# Fitting two helices to an antibiotic biosynthesis monooxygenase

The target is an antibiotic biosynthesis monooxygenase from Actinomycetes. Its binding site is mostly loops, bordered by a strand and the end of a helix.

Target sequence: MKTLFAEFTALPGHEERVSFLIQGLADKVRQEPGNVVFQPFTREDHPRRWFVFEQYADEAAFEAHINADYGAEFNAELAQHIVEEGSELTWLVEPSSPSPA

Starting design, a 77-residue minibinder: QSSSDEDYVDVRELKEELKALFKRFKKMMKKGGSPKALQRVLRMMKEVLKELKEAGAAEAEELEEEIKELEEALKAQ

The predicted pose of the binder on its target:
């Protein structure tokens, strides 16, 4: 399981464009056989700040995701409407759960 | 006029966003980014600066001068 979140900040006045781009991407990513979760959020106190929670079945599934044509088109367009160079990724691991004895 | 006295949090966010754009520009300059790409980032900086000016941020004039310095550095290449 590969788990991550992506972050970026829509420029002032670009909120609707960024929302539109993310909704379109979400529809496509959720159809990938290896995608488990693709859930965008914005911060309640900063609605231009995006947080996208993502999970993929394994490394190969994530490779398939990043090689998708619609991903490259999305990234090129998104970069024109956000503060950052591109979405910033943070890789996550689930903390250990206690096992029943 | 709006209840902008309570919008000082938005001014802080805009200043941080502009700082991030400065960092993005300088990184692209160091890596030899194209003039067209650098000019796009300058335009983004000006869009955020416009919002800072409309919010009445005291730092707007200083930040505008910093943007002009970057613009001049780009033209000097």
């Amino acid at each position: 399981m590969k788990t991550l979140f992506a972050e970026f900040t829509a420029l002032p006045g670009h909120e609707e464009r960024v929302s539109f781009l993310i909704q379109g991407l979400a529809d496509k990513v959720r159809q990938e056989p290896g995608n488990v979760v693709f859930q965008p959020f914005t911060r309640e106190d900063h609605p231009r700040r995006w947080f996208v929670f993502e999970q993929y079945a394994d490394e190969a599934a994530f490779e398939a995701h990043i090689n998708a044509d619609y991903g490259a088109e999305f990234n090129a367009e998104l970069a024109q409407h956000i503060v950052e160079e591109g979405s910033e990724l943070t890789w996550l691991v689930e903390p250990s759960s206690p096992s029943p004895a | 006029q709006s209840s902008s006295d309570e919008d000082y949090v938005d001014v802080r966010e805009l200043k941080e966003e502009l700082k991030a754009l400065f960092k993005r520009f300088k990184k692209m300059m160091k890596k030899g980014g194209s003039p067209k790409a650098l000019q796009r980032v300058l335009r983004m900086m000006k869009e955020v600066l416009k919002e800072l000016k409309e919010a009445g941020a005291a730092e707007a004039e200083e930040l505008e001068e910093e943007i002009k310095e970057l613009e001049e550095a780009l033209k000097a290449q």

Every structure and binding effect here is computed, not measured.

Initially, binder helix 1 meets target T9, H46, R48, A79 and I82 through E85, while helix 2 meets target L11, P12, H14 and Q80. Substitutions always refer to the binder. Each variant is built on, and compared with, the best design so far: the incumbent.

## The H46 and P12 loops

Problem: What does E13H do in helix 1?

Solution: It comes out ahead in the prediction and becomes the incumbent. Both side chains rest against target H46, so the contacts alone do not explain the gain. A ring may simply suit the neighbouring histidine better.

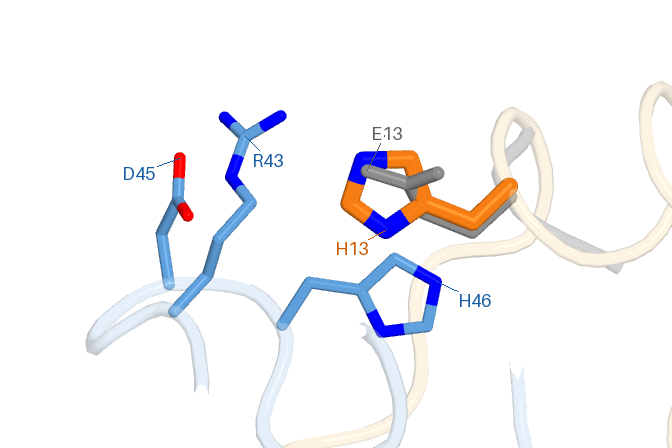
E13H near target R43, D45 and H46, with the old side chain gray, the new orange and target residues blue. The close-ups each come from a single predicted structure, whose polar contacts are dashed; the discussion ignores those that don't recur across predictions.

Problem: How do L14Y and E51I fare together?

Solution: The pair falls behind in the prediction. Binder L14 only grazes target P12 and R48, whereas Y14 sits against P12. Binder I51 keeps the glutamate's contact with P12. The cause is unclear, and neither substitution can be singled out.

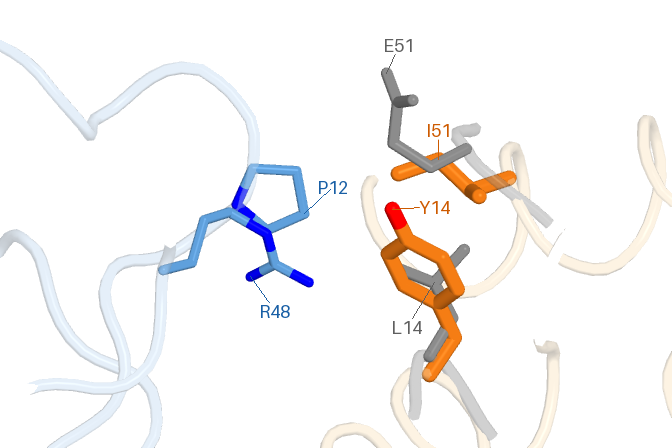
L14Y and E51I with target P12 and R48.

Problem: What follows from V48D in helix 2?

Solution: The prediction puts it far behind, with no reliable bound arrangement. Binder V48 lies against target P12, and a charged group probably fits poorly on that nonpolar ring.

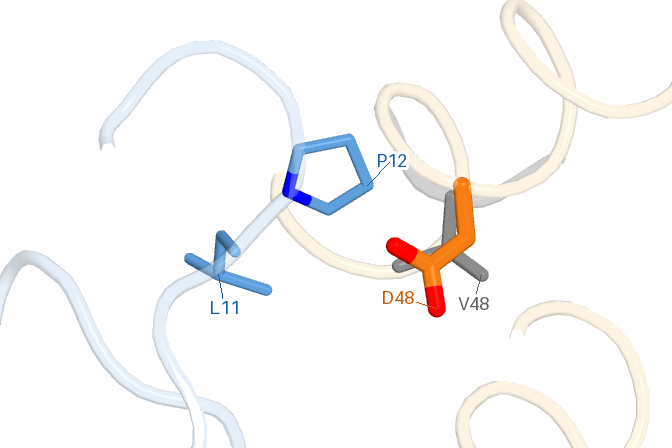
V48D with target L11 and P12.

Problem: How does E47N, also in helix 2, compare?

Solution: It comes out about level in the prediction, so E47 stays. The glutamate hydrogen-bonds to target H14, while the shorter asparagine bonds to the backbone of target P12. One polar link apparently replaces another.

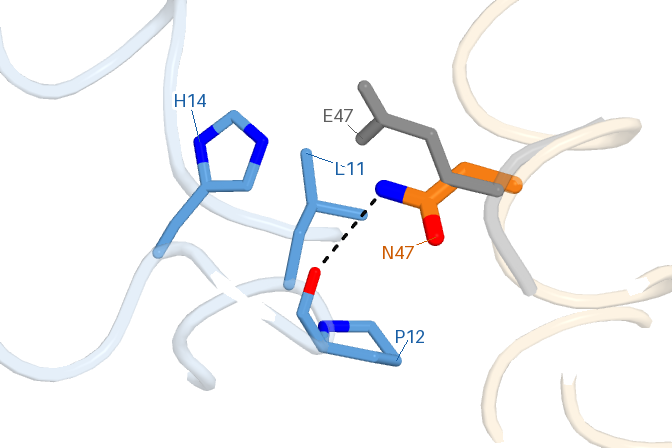
E47N with target L11, P12 and H14.

## Around V83 and Q80

Problem: What happens with L21F plus E47Y?

Solution: This variant lands far behind in the prediction and cannot be placed confidently. In the incumbent, L21 touches target V83 and E47 bonds to target H14. Either new ring might disturb the fit.

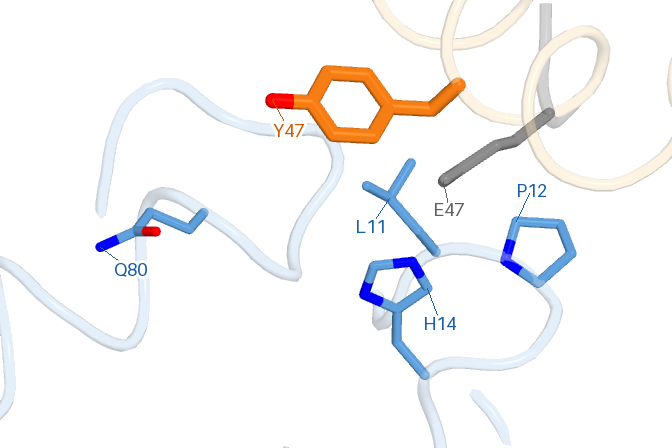
E47Y with target L11, P12, H14 and Q80.

Problem: And L14Y with L21Y, both in helix 1?

Solution: The prediction leaves this pair far behind too, without a dependable binding mode. Tyrosines replace one leucine near target P12 and another on target V83. Both variants enlarging position 21 lose their placement, which suggests limited room but does not isolate the cause.

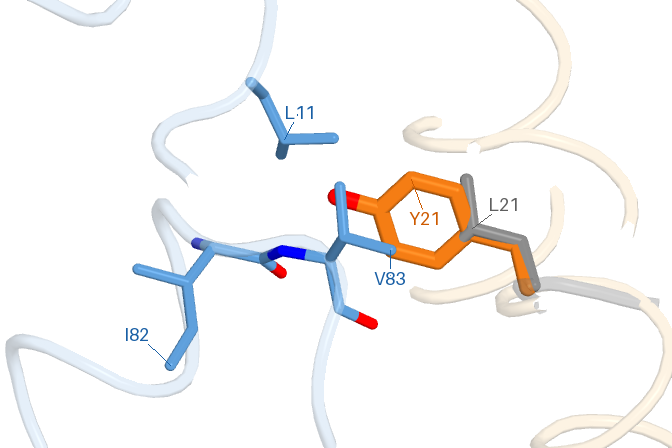
L21Y, laid onto the earlier design's pose, with target L11, I82 and V83.

Problem: What do R40F and E51L do in helix 2?

Solution: Together they come out far behind in the prediction. Binder F40 leans on target Q80, which the arginine only brushes, and L51 stays on target P12. However, binder E47 loses target H14 and binder V48 loses P12, so the helix may sit differently.

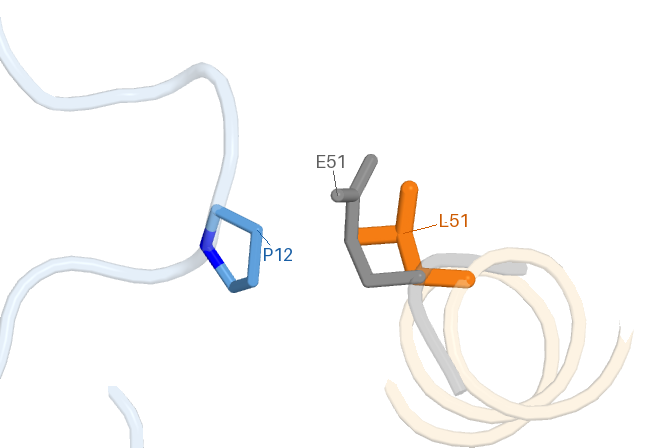
E51L with target P12.

Problem: What is the effect of E17L in helix 1?

Solution: It drops far behind in the prediction. Binder E17 touches target T9 and V83, hydrogen-bonds to H46 and forms a salt bridge with R48. Leucine keeps T9 and V83 and adds P12, but can make neither polar link, which probably explains the loss. Binder D10 picks up a bridge to target R48, while binder K27 loses its bridge to target E85.

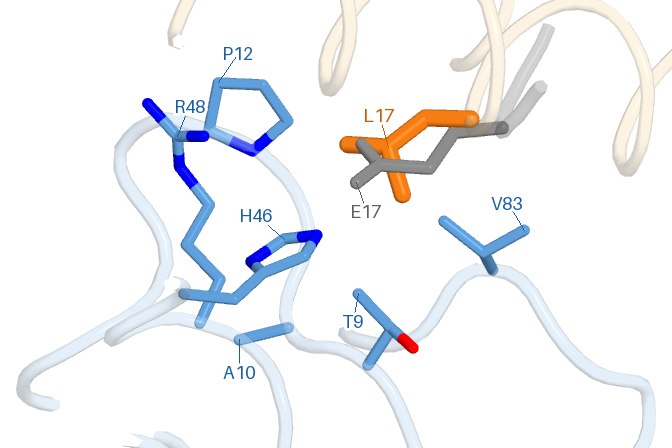
E17L with target T9, A10, P12, H46, R48 and V83.

Problem: How does L21F fare alone?

Solution: Alone, it still comes out far behind in the prediction. The ring keeps target V83 and adds L11, and binder R24 gains a salt bridge to target E85. Yet R24 loses its backbone bonds to target I82 and E84, and binder E17 leaves target T9. The extra bulk seems to displace neighbouring contacts.

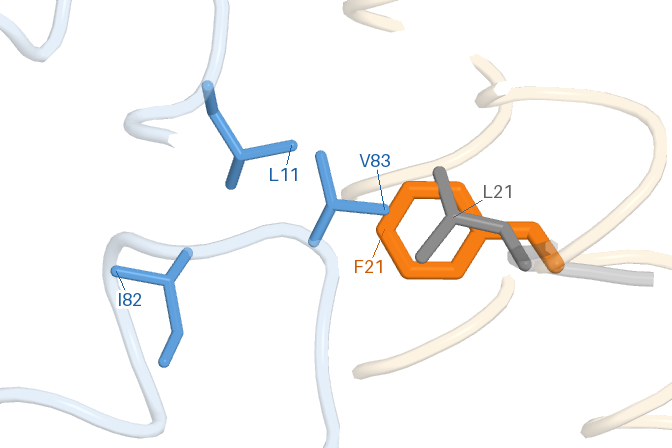
L21F with target L11, I82 and V83.

Problem: What about R24K, further along helix 1?

Solution: The prediction places it far behind. Arginine hydrogen-bonds to the backbone of target I82, V83 and E84 and lies against E84 and E85. Lysine loses the I82 bond and the packing on E84. With charge unchanged, arginine's broad, branched tip is the likely advantage.

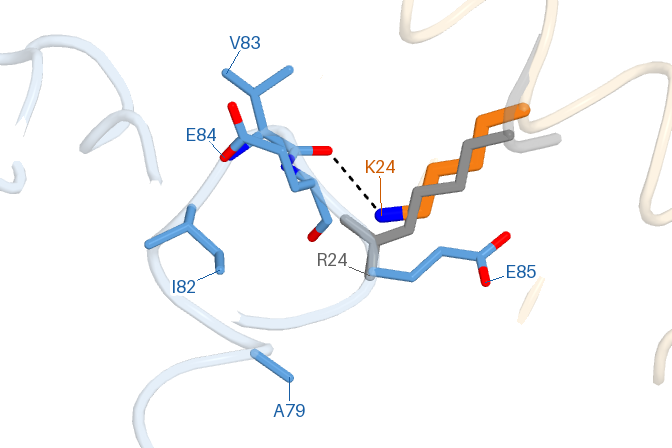
R24K with target A79, I82, V83, E84 and E85.

## The start of helix 1

Problem: What does Y8W change?

Solution: It draws roughly level in the prediction, and the incumbent stays. Neither ring touches the target consistently.

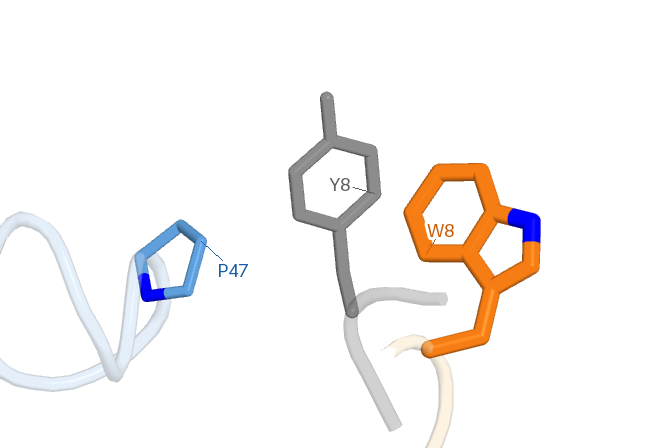
Y8W with target P47.

Problem: And Y8M?

Solution: This also roughly ties in the prediction and is not kept. Methionine likewise makes no lasting contact, so this position seems to contribute little.

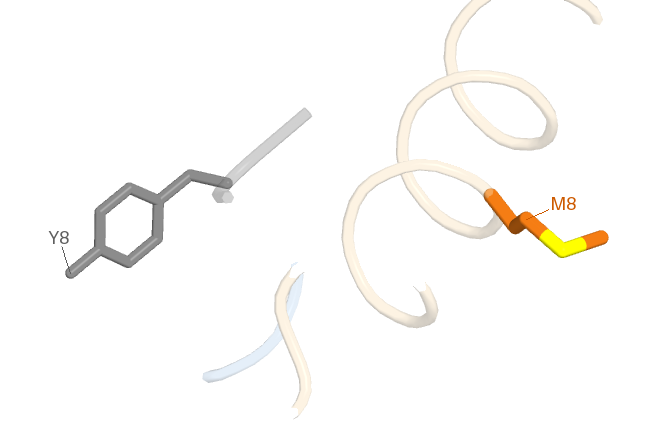
Y8M, with the old binder laid onto the new pose and no target residue close enough to draw.

## R48 and the A79–E84 backbone

Problem: What comes of E17D with M44K?

Solution: The pair comes out ahead in the prediction and becomes the incumbent, retaining E13H. Binder D17 keeps the salt bridge to target R48 and the contact with V83, but gives up T9 and H46. In helix 2, M44 touches target L11 and Q80; K44 keeps L11 and hydrogen-bonds to the backbone of A79, I82 and E84.

Meanwhile, binder L14 settles onto target P12, binder R24 loses its bonds to target I82 and E84, and binder K27 loses target E85. Lysine's charged tip plausibly suits the backbone carbonyls at this helix end, though neither substitution is tested alone.

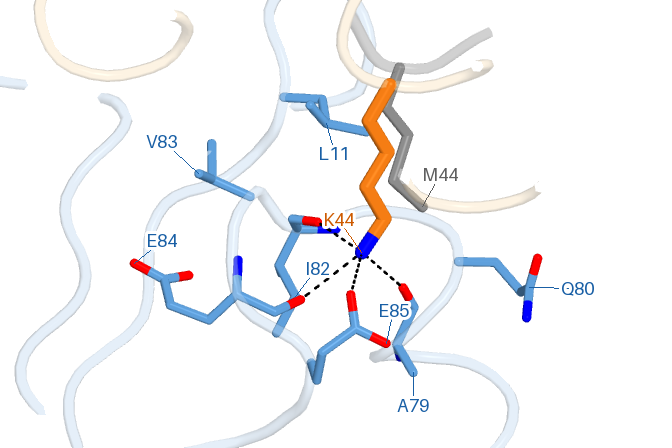
M44K with target L11, A79, Q80, I82, V83, E84 and E85.

Problem: How do E6K and K44L compare with this incumbent?

Solution: They fall far behind in the prediction. Binder position 6 has no persistent target contact either way. Binder L44 keeps target L11 but loses the lysine's backbone bonds, although binder R40 gains one to target Q80. Position 44 is the likelier cause, but a charge effect from E6K remains possible.

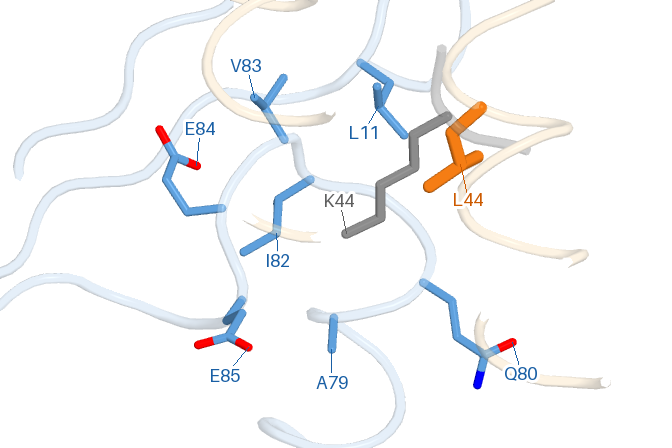
K44L with target L11, A79, Q80, I82, V83, E84 and E85.

## Along the two helices

Problem: What does L52M do in helix 2?

Solution: The prediction has it about even, so L52 stays. Neither side chain engages the target steadily.

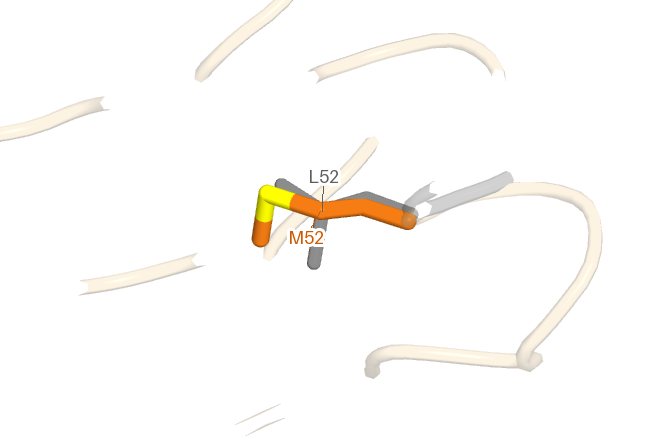
L52M, with no target residue close enough to draw.

Problem: What does D10E do in helix 1?

Solution: It comes out about level in the prediction and is not adopted. Binder D10 only skims target R48, and E10 makes no regular contact, so little appears to be at stake.

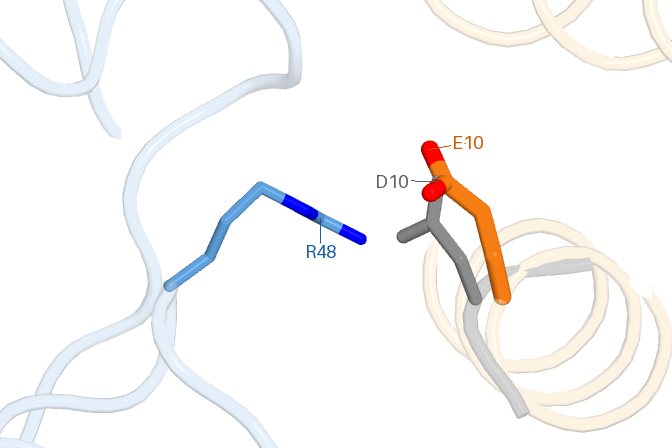
D10E with target R48.

## The whole interface

The best design carries E13H, E17D and M44K. It comes out ahead of the start in the prediction, with a confidently modelled interface.

Final sequence: QSSSDEDYVDVRHLKEDLKALFKRFKKMMKKGGSPKALQRVLRKMKEVLKELKEAGAAEAEELEEEIKELEEALKAQ

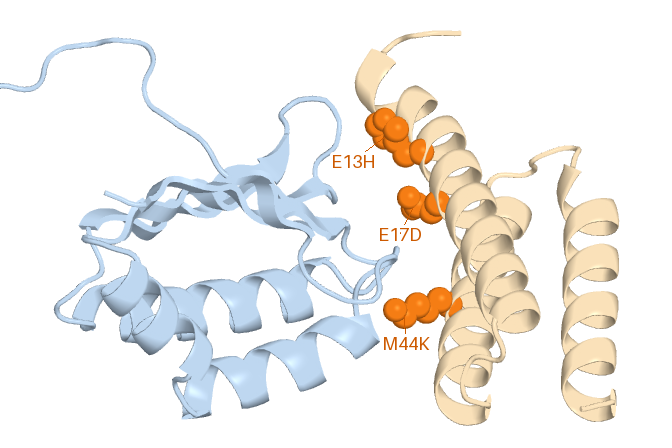
The final complex, with the target pale blue, the binder pale orange and side chains differing from the start as orange spheres.

On binder helix 1, the predictions favor histidine at 13 against target H46, an acid at 17 paired with target R48, leucine at 21 on target V83, and arginine at 24 along the target's V83–E85 loop.

On helix 2, they favor valine at 48 on target P12 and, together with D17, lysine at 44 spanning target L11 and the nearby backbone. Position 47 accepts glutamate or asparagine. Binder L14 and E51 also touch target P12, while binder R40 pairs with target E85 and binder R43 bonds to target Q80. Positions 8, 10 and 52 tolerate the substitutions tried.

The predictions disfavor aromatic bulk at 21, aspartate at 48, lysine at 24 and leucine at 17. Variants with leucine at 44 or a nonpolar residue at 51 also fall behind, though only paired substitutions test these. Overall, the predictions favor compact nonpolar contacts on target P12 and V83, surrounded by polar groups that reach R48 and the exposed backbone.